Researcher: The target is thioredoxin-interacting protein: MVIVRPGNKYEYKFSFGLPEGPLGTSFKEKYGCVDYWVKAFLDRPSQPTQETKKHFEVMELVDINSPDLMAPVSAKKEKKVSCMFIPDGRVSVSARIDRKGFCEGDDISTHADFANTCSHIVVPKAAIVARHTYLANGQTKVLTQKLSSVRGNHIISGTCSSWRGKNLRVQKTRLSILGCNIFRVEYSLLICVSVPGSKKVILDLPLVIGSRSGLSSQSSSMASRASSEMSWIDLNIPDTPEAPPCYMDIIPEDH

The starting nanobody, numbered sequentially along its chain, is: QVQLQESGGGLVQAGGSLRLSCVASGRSLSDDDMVWFRQAPGKERKFVAAIEDGITDYAESVKGRFTISRDNAKNTVHLQMNSLKPEDTAVYYCHSEDDFTGDEYWGKGTQVTVSS

Computed backbone of the complex, before any changes:
């Protein structure tokens, strides 16, 4: 029990851990948000309860050095080319990256093999693509954003080409959001081969954008638990003081 | 909303020339490949020419006669058609596809008629 005197300022420090279990990443976007906040209450006898509220952010921790994210990713695709329903050879693409997880500022070193047996010149391209998925009320909305991109040399008919470590830089972007039920941010390295007069060949290599263990020791502290900061509460105490309690709650707000 | 609009078609005698244009609105053409197709009456749509990032490709039947070019400042692609033949008679369409979503955009077409 704390006795507070009229006209005085009192400061209280407190900390507590976040609730166990998965917490969705804080976000605020056009189609929804997740906010977290704490409330403090001042209860005085015969007075209305006063409250104050402080927002904080929760960030999903994604350690790119976990075994699944350090493993290589590979894919391949072959497409029959047709012009006006007449067969015109094939285009094939195979690709590999040395890991799935990356940080902002990393280069994605891409290894790829292209084969062109169609009669046209084809152009290989790659881009990092962010896909924002909103899920609410049985509805799904997907927004796609192209980030870093590169173009390779064209490939003439009857020839092959390869990339041996063609780099794409991971630009500053939102971290992957994989554990939230109403909003996902997913990344892919897309490799596209343009085929005139036909649909493009698109190869999808999934990515995860996150943080490193060594760098993440600071980020993990910030991401795995919210910083509990001192809450200063301006107490207006009546002339007949009593010992009011001060409380703090964590109330997540979902959409 | 993405729209492609062709222009420059018409009637011309064999051996003549026409210049087609395709103007885009709602997206920049500088980031996409652009393709010209043509469709003769009662026939399937056929590839004519493509341009992507300054690299051009042509159907064998038009090589040396047609030239595709791009004016990024006007968001326009051109098809210069020289030494026209009656078999070039068709409706000409411009086409674009989003590299990474696969969405396709087509113009309404412009008629080219080559009389013998």
């Amino acid at each position: 029990m704390v006795i507070v005197r009229p006209g005085n300022k009192y400061e209280y420090k407190f900390s507590f851990g976040l609730p166990e279990g998965p917490l969705g990443t804080s976000f605020k976007e056009k189609y929804g948000c997740v906010d977290y906040w704490v409330k403090a209450f001042l209860d005085r006898p015969s007075q209305p309860t006063q409250e104050t509220k402080k927002h904080f952010e929760v960030m999903e921790l994604v350690d790119i050095n976990s075994p699944d994210l350090m493993a290589p990713v590979s894919a391949k695709k072959e497409k029959k080319v047709s012009c006006m329903f007449i067969p015109d050879g094939r285009v094939s693409v195979s690709a590999r990256i040395d890991r799935k997880g990356f940080c902002e500022g990393d280069d994605i070193s891409t290894h790829a093999d292209f084969a062109n047996t169609c009669s046209h010149i084809v152009v290989p391209k790659a881009a990092i693509v962010a896909r924002h998925t909103y899920l609410a009320n049985g509805q799904t909305k997907v927004l796609t954003q192209k980030l870093s991109s590169v173009r390779g040399n064209h490939i003439i008919s009857g020839t092959c080409s390869s990339w041996r470590g063609k780099n794409l830089r991971v630009q500053k972007t939102r971290l992957s959001i994989l554990g939230c039920n109403i909003f996902r941010v997913e990344y892919s390295l897309l490799i596209c081969v343009s085929v005139p007069g036909s649909k493009k060949v698109i190869l999808d290599l999934p990515l995860v954008i996150g943080s490193r263990s060594g760098l993440s020791s600071q980020s993990s502290s910030m991401a795995s638990r919210a910083s509990s900061e001192m809450s200063w509460i301006d107490l207006n105490i009546p002339d007949t003081p009593e010992a009011p309690p001060c409380y703090m709650d964590i109330i997540p707000e979902d959409h | 909303q993405v729209q492609l609009q062709e222009s420059g078609g018409g009637l011309v005698q064999a051996g003549g020339s026409l210049r087609l244009s395709c103007v885009a609105s709602g997206r920049s053409l500088s980031d996409d490949d652009m393709v010209w197709f043509r469709q003769a009456p009662g026939k399937e749509r056929k590839f004519v020419a493509a341009i992507e990032d300054g690299i051009t490709d042509y159907a064998e039947s038009v090589k040396g006669r047609f030239t595709i070019s791009r004016d990024n400042a006007k968001n326009t692609v051109h098809l210069q058609m020289n030494s026209l033949k009656p078999e070039d008679t068709a409706v000409y369409y411009c086409h674009s596809e989003d590299d990474f979503t696969g969405d396709e955009y087509w113009g309404k077409g412009t008629q080219v008629t080559v009389s013998s």

Modeller: Every structure and binding effect discussed here is computed rather than measured.

Researcher: Tell me whether mutating the binder's aspartate 33 to lysine and aspartate 57 to proline affects binding.

Modeller: It doesn't appear to: predicted binding is about the same. Position 33, in CDR1, has no stable target contact with either side chain. In CDR2, Pro57 gives up Asp57's hydrogen bond to target His120. Binder Glu52 also loses its hydrogen bond to target Ser194, while binder Asp53 gains a salt bridge to target Lys125, so the changes may offset one another. The starting sequence remains the working design.

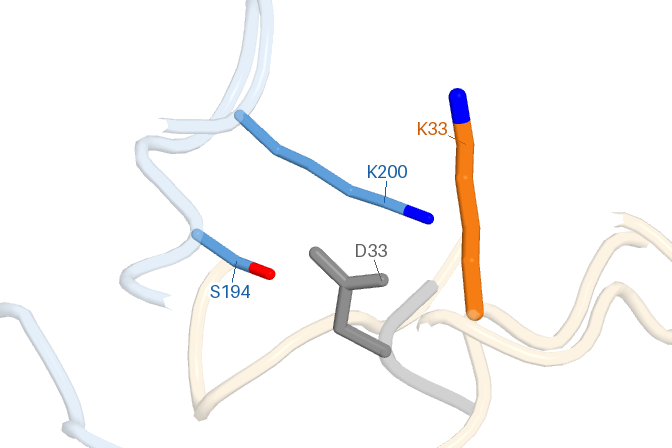
Aspartate 33 to lysine, with the old side chain gray, the new one orange, and target Ser194 and Lys200 blue. Each close-up shows one of several predicted models, with close polar atoms joined by dashes; the text follows the consensus of the predictions, so the two can differ.

Researcher: What does aspartate 99 to tyrosine do to affinity?

Modeller: It lowers predicted affinity. Asp99, in CDR3, forms salt bridges with target Lys125 and Lys200 and rests against target Cys192. Tyrosine removes the charge and adds a bulky ring, which may fit poorly in these surroundings. The candidate has no reliable bound structure to confirm that.

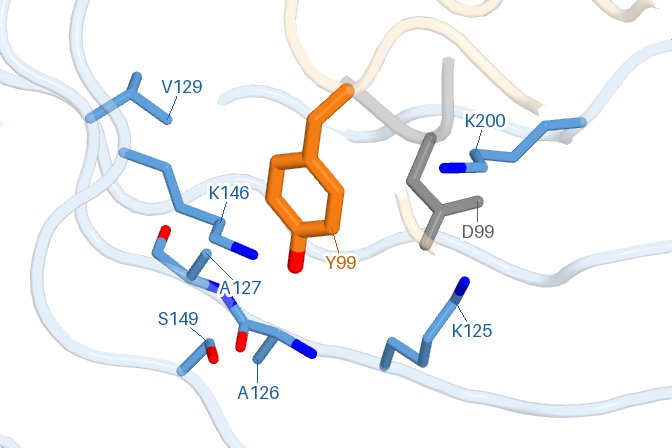
Aspartate 99 to tyrosine, with target residues including Lys125, Lys146 and Lys200.

Researcher: I'm deciding whether to order phenylalanine 100 to methionine. Does it bind better or worse than the working design?

Modeller: Worse; predicted binding drops. Phe100, in CDR3, lies on a largely nonpolar patch formed by target strand residues Ala126, Ala127, Lys146, Leu190 and Cys192. Methionine's placement is uncertain, but a flexible chain probably covers that surface less well than a broad, rigid ring.

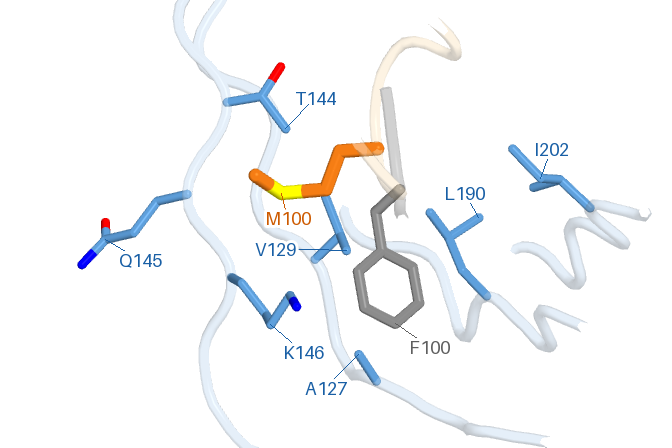
Phenylalanine 100 to methionine, with target Ala127, Val129, Lys146 and Leu190.

Researcher: What would you expect from aspartate 99 to isoleucine together with glycine 102 to tryptophan?

Modeller: Expect weaker binding, likely. Isoleucine cannot make Asp99's salt bridges, and tryptophan adds great bulk to CDR3 where Gly102 has no lasting target contact. No dependable binding mode emerges, and this pair cannot tell us how the two share the cost.

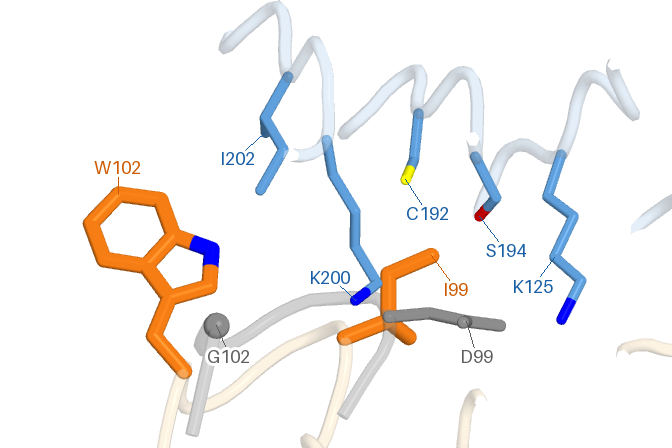
Aspartate 99 to isoleucine and glycine 102 to tryptophan, with target Lys125, Cys192 and Lys200.

Researcher: Classify aspartate 99 to glutamate: enhancing, neutral or detrimental?

Modeller: Detrimental, by prediction. Glutamate keeps the negative charge but is one methylene longer, and the binder no longer settles into a clear position. Charge alone seems insufficient: pairing with target Lys125 and Lys200 may depend on exactly where the carboxylate sits.

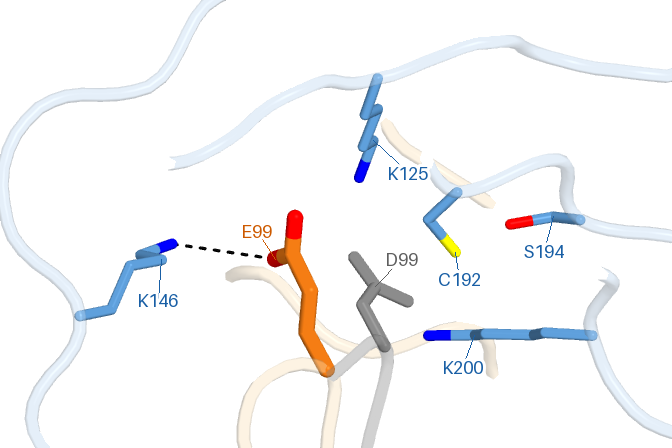
Aspartate 99 to glutamate, with target Lys125, Cys192 and Lys200.

Researcher: Any binding benefit from glycine 102 to valine?

Modeller: None. It's a predicted liability. Contacts don't explain it, since Gly102 has no steady partner and the candidate's complex is uncertain. Glycine permits backbone shapes that branched valine resists, and CDR3 may need one of them.

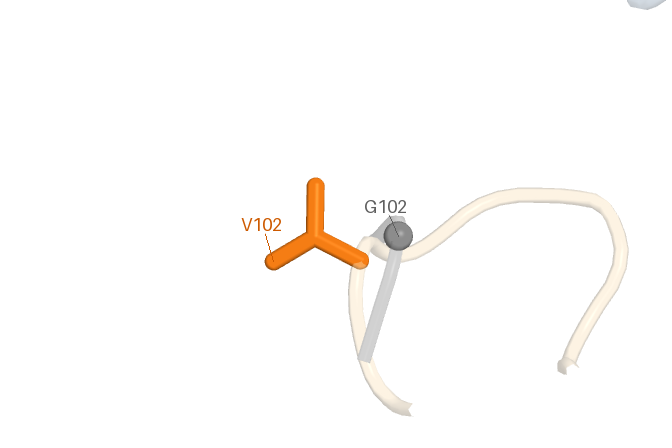
Glycine 102 to valine, with no target residue near enough to draw.

Researcher: Tell me whether aspartate 31 to threonine plus aspartate 98 to asparagine affects binding.

Modeller: It seems to: modelled binding weakens. Asp31 in CDR1 only grazes target Lys125, as Asp98 in CDR3 does target Lys200. Removing both negative charges may reduce longer-range attraction to this basic surface, though the new contacts are unclear and neither mutation is isolated.

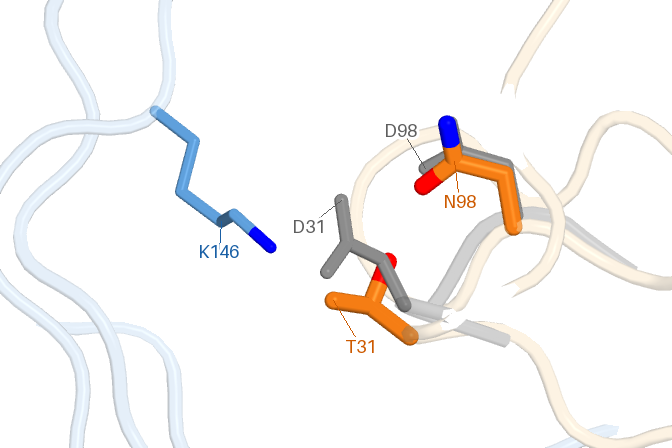
Aspartate 31 to threonine and aspartate 98 to asparagine, overlaid on the earlier design's pose, with target Lys146.

Researcher: What do isoleucine 55 to phenylalanine and phenylalanine 100 to proline do to affinity?

Modeller: They lower computed affinity. Ile55, in CDR2, nestles against target loop residues Ile121 and His154, where a ring might be crowded. Proline removes Phe100's aromatic surface and constrains the CDR3 backbone. Either could be responsible, and there is no trustworthy complex to inspect.

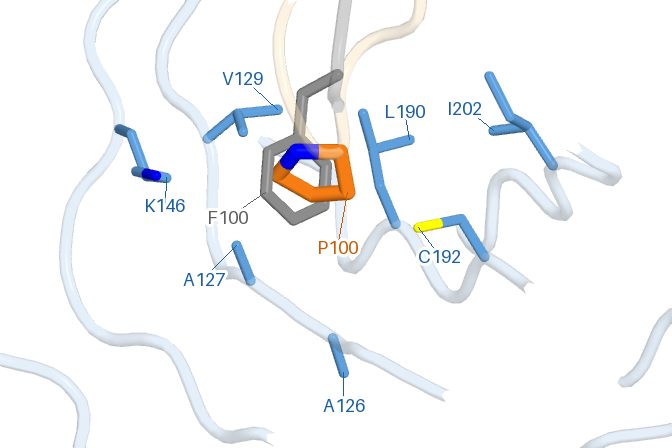
Phenylalanine 100 to proline, with target Ala126, Ala127, Leu190 and Cys192.

Researcher: Suppose I order aspartate 33 to glutamate. Better or worse than the working design?

Modeller: Better; predicted binding improves. Where Asp33 has no stable contact, Glu33 forms a salt bridge with target Lys200. The extra methylene probably brings the acid within reach, whereas the earlier lysine offers length with the same charge as that partner. Binder Phe47 also comes against target Gly197, and binder Glu97 pairs with target Lys199. This candidate becomes the working design.

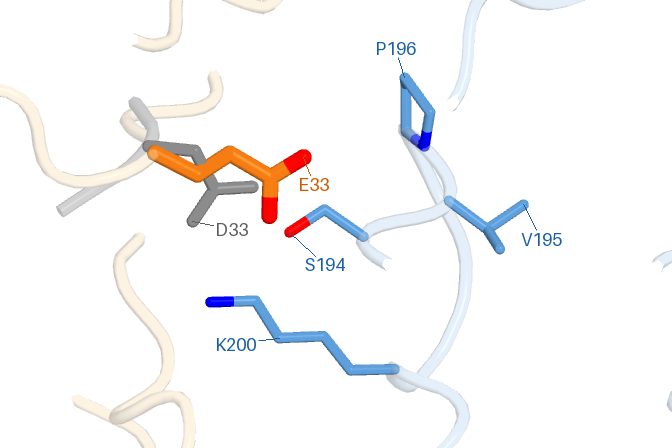
Aspartate 33 to glutamate, with target Ser194, Val195, Pro196 and Lys200.

Researcher: What would you expect from aspartate 32 to tyrosine with phenylalanine 100 to isoleucine?

Modeller: Expect much weaker binding. Asp32, in CDR1, has no consistent target contact, while Phe100 covers the nonpolar patch, here including target Val129. The candidate cannot be placed reliably. Losing the ring is a plausible cause, given the methionine result, but Tyr32 may contribute.

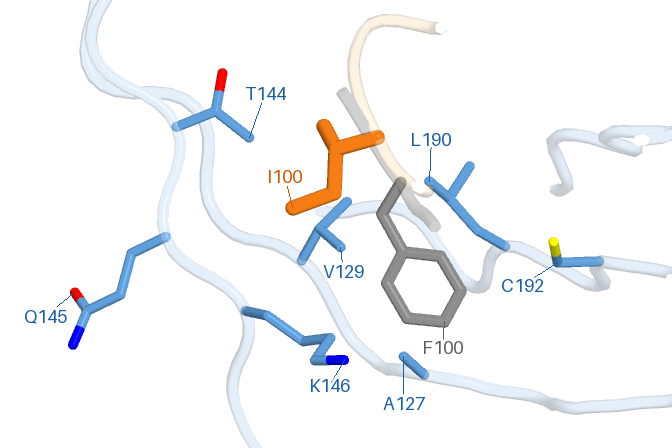
Phenylalanine 100 to isoleucine, with target Ala127, Val129, Lys146 and Leu190.

Researcher: Is aspartate 53 to glutamate enhancing, neutral or detrimental?

Modeller: Detrimental in the prediction. Asp53, in CDR2, lies against target Arg151 and forms a salt bridge with it. With glutamate the binding mode is unresolved. Lengthening an acid that already reaches its partner may spoil the geometry.

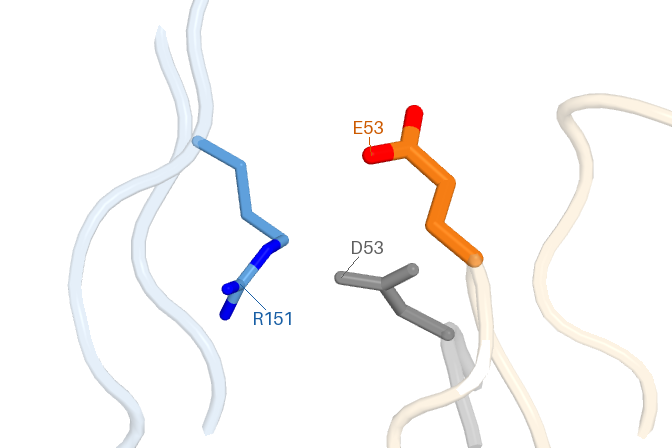
Aspartate 53 to glutamate, with target Arg151.

Researcher: Any binding benefit from aspartate 57 to glutamate?

Modeller: Yes, a predicted benefit. Both acids hydrogen-bond to target His120 and touch it and target Pro196, and glutamate actually loses a bond to the target's Ile121 backbone. The gain may arise elsewhere: binder Glu33 now bonds to the backbone of target Gly197, and binder Asp53 touches and hydrogen-bonds to target His154. Framework contacts from binder Phe37, Lys46 and Phe47 to target Gly197, Met84 and His120, respectively, disappear, suggesting a shift in how the binder sits. Glu57 joins Glu33 in the working design.

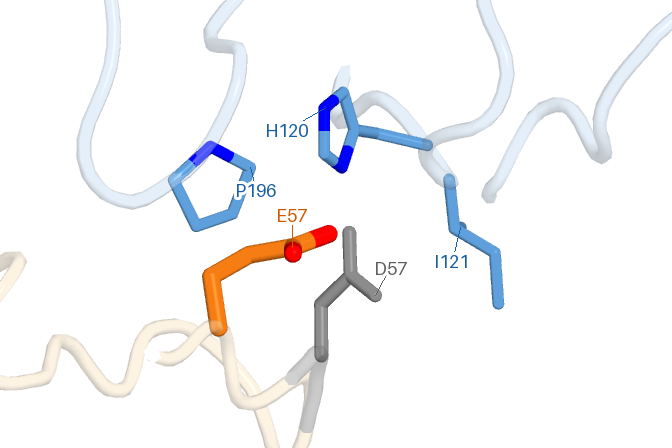
Aspartate 57 to glutamate, with target His120, Ile121 and Pro196.

Researcher: Tell me whether aspartate 99 to tyrosine affects binding in this working design.

Modeller: It seems to: predicted binding weakens sharply. Asp99 still bridges target Lys125 and Lys200 and touches target Cys192. The tyrosine candidate again has no convincing bound arrangement, so the two new glutamates apparently don't help accommodate it.

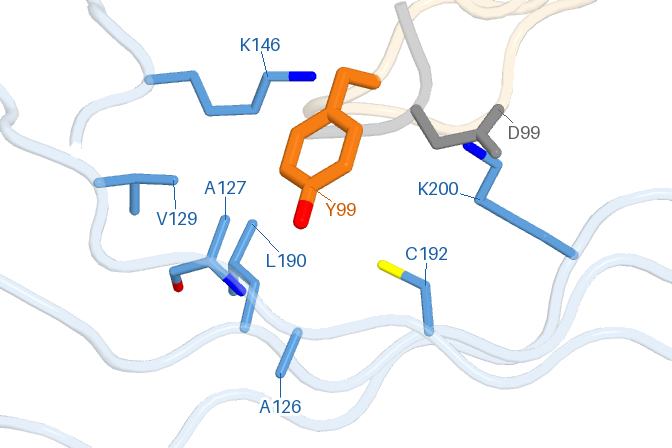
Aspartate 99 to tyrosine, with target Lys146, Leu190, Cys192 and Lys200.

Researcher: What do glutamate 52 to aspartate and aspartate 99 to tyrosine together do to affinity?

Modeller: They raise predicted affinity. In CDR2, Asp52 keeps Glu52's salt bridge to target Lys125 and contact with target Pro196, but releases target Arg151 and Ser194. Tyr99 gives up the salt bridges, lies against target Cys192 and Lys200, and hydrogen-bonds to that lysine. CDR1 rearranges its backbone hydrogen bonds: binder Ser30 takes up target Arg151, while binder Asp31 switches from that arginine to target Lys125. Binder Ala50 also meets target Pro196.

Only Asp52 distinguishes this candidate from the previous one, so it makes the tyrosine acceptable, perhaps by leaving more room around target Lys125. Its effect without Tyr99 is unknown. Both mutations enter the working design.

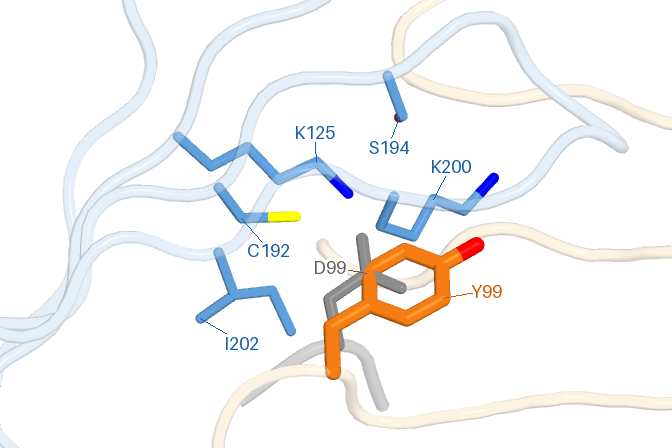
Aspartate 99 to tyrosine, with target Lys125, Cys192, Ser194 and Lys200.

Researcher: I'm considering ordering aspartate 31 to alanine with threonine 101 to serine. Better or worse?

Modeller: Far worse; modelled binding drops steeply. Asp31 now has a salt bridge to target Arg151 besides its backbone bond, and Thr101, in CDR3, lies along target Thr144, Gln145 and Lys146. Alanine removes the charge and serine a methyl group. Either loss could matter, and the resulting complex is too uncertain to interpret.

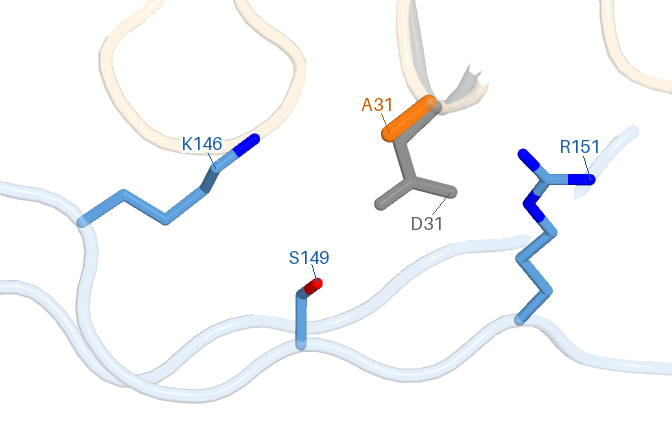
Aspartate 31 to alanine, overlaid on the earlier design's pose, with target Lys146, Ser149 and Arg151.

Researcher: What would you expect from serine 30 to lysine with phenylalanine 100 to valine?

Modeller: Expect much weaker binding. Lys30 keeps serine's backbone hydrogen bond to target Arg151, though it brings positive charge toward a basic surface. Val100 touches only target Val129 and Lys146, abandoning the ring's contacts with target Lys125, Ala126, Ala127, Leu190 and Cys192. Binder Glu33 and Asp52 also leave target Pro196, and gains such as a salt bridge from binder Glu97 to target Lys200 don't appear to compensate. Reduced coverage at 100 is the likelier cause, but it isn't isolated.

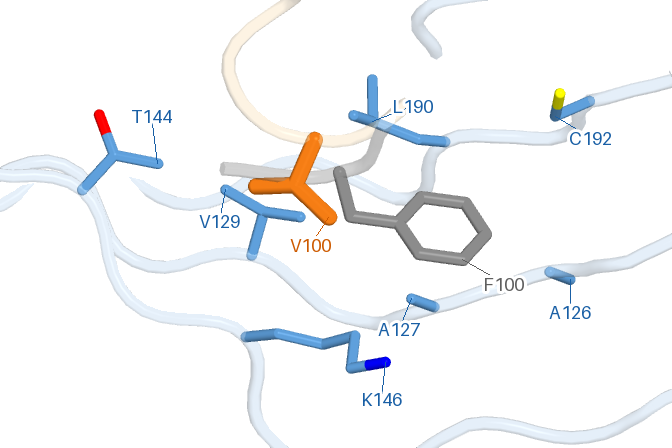
Phenylalanine 100 to valine, with target Ala127, Val129, Lys146 and Leu190.

Researcher: Classify glutamate 57 to aspartate: enhancing, neutral or detrimental?

Modeller: Strongly detrimental, by prediction. Asp57 holds on to target His120 and regains the bond to the target's Ile121 backbone, but loses Glu57's contacts with target Val195 and Pro196. Although binder Tyr99 now touches target Lys125, hydrogen bonds vanish between binder Ser30 and target Arg151, and between binder Asp53 and target His154. The link to His154 comes and goes with Glu57, suggesting that this side chain helps position CDR2. Glu57 stays.

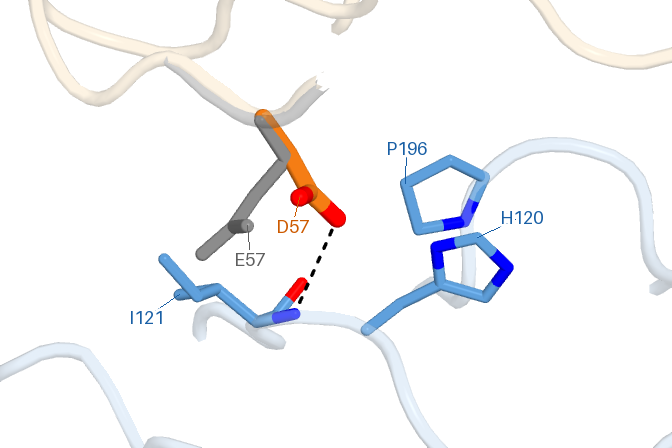
Glutamate 57 to aspartate, with the old binder overlaid on the new pose beside target His120, Ile121 and Pro196.

Researcher: Which design is best overall?

Modeller: The one combining aspartate 33 to glutamate, glutamate 52 to aspartate, aspartate 57 to glutamate and aspartate 99 to tyrosine. It is predicted to bind far better than the start: QVQLQESGGGLVQAGGSLRLSCVASGRSLSDDEMVWFRQAPGKERKFVAAIDDGITEYAESVKGRFTISRDNAKNTVHLQMNSLKPEDTAVYYCHSEDYFTGDEYWGKGTQVTVSS

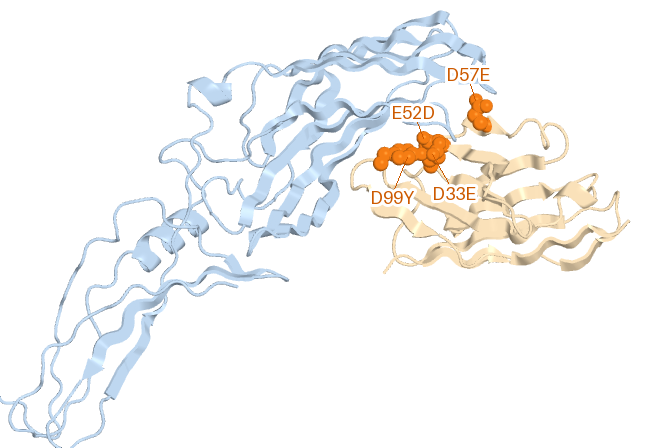
The whole final complex, with the target pale blue, the binder pale orange and side chains that differ from the start as orange spheres.

Researcher: What does this target want from a binder?

Modeller: The predictions favor acids of suitable length facing its basic residues. Binder Glu33 pairs with target Lys200, Asp52 with target Lys125, Asp31 and Asp53 with target Arg151, and Asp98 with target Lys146, while Glu57 hydrogen-bonds to target His120. Glutamate is preferred at 33 and 57, and aspartate at 53.

They also favor close packing, with binder Phe100's ring on the nonpolar patch, Thr101 alongside, and Ile55 against target Ile121, Val123, His154 and Pro196. Position 99 depends on context: aspartate does best alongside binder Glu52, while tyrosine is favored only with Asp52.

They argue against replacing Phe100 with a nonaromatic residue or adding bulk at Gly102. Less certainly, since those mutations come in pairs, they also discourage removing the binder's negative charges at 31 and 98.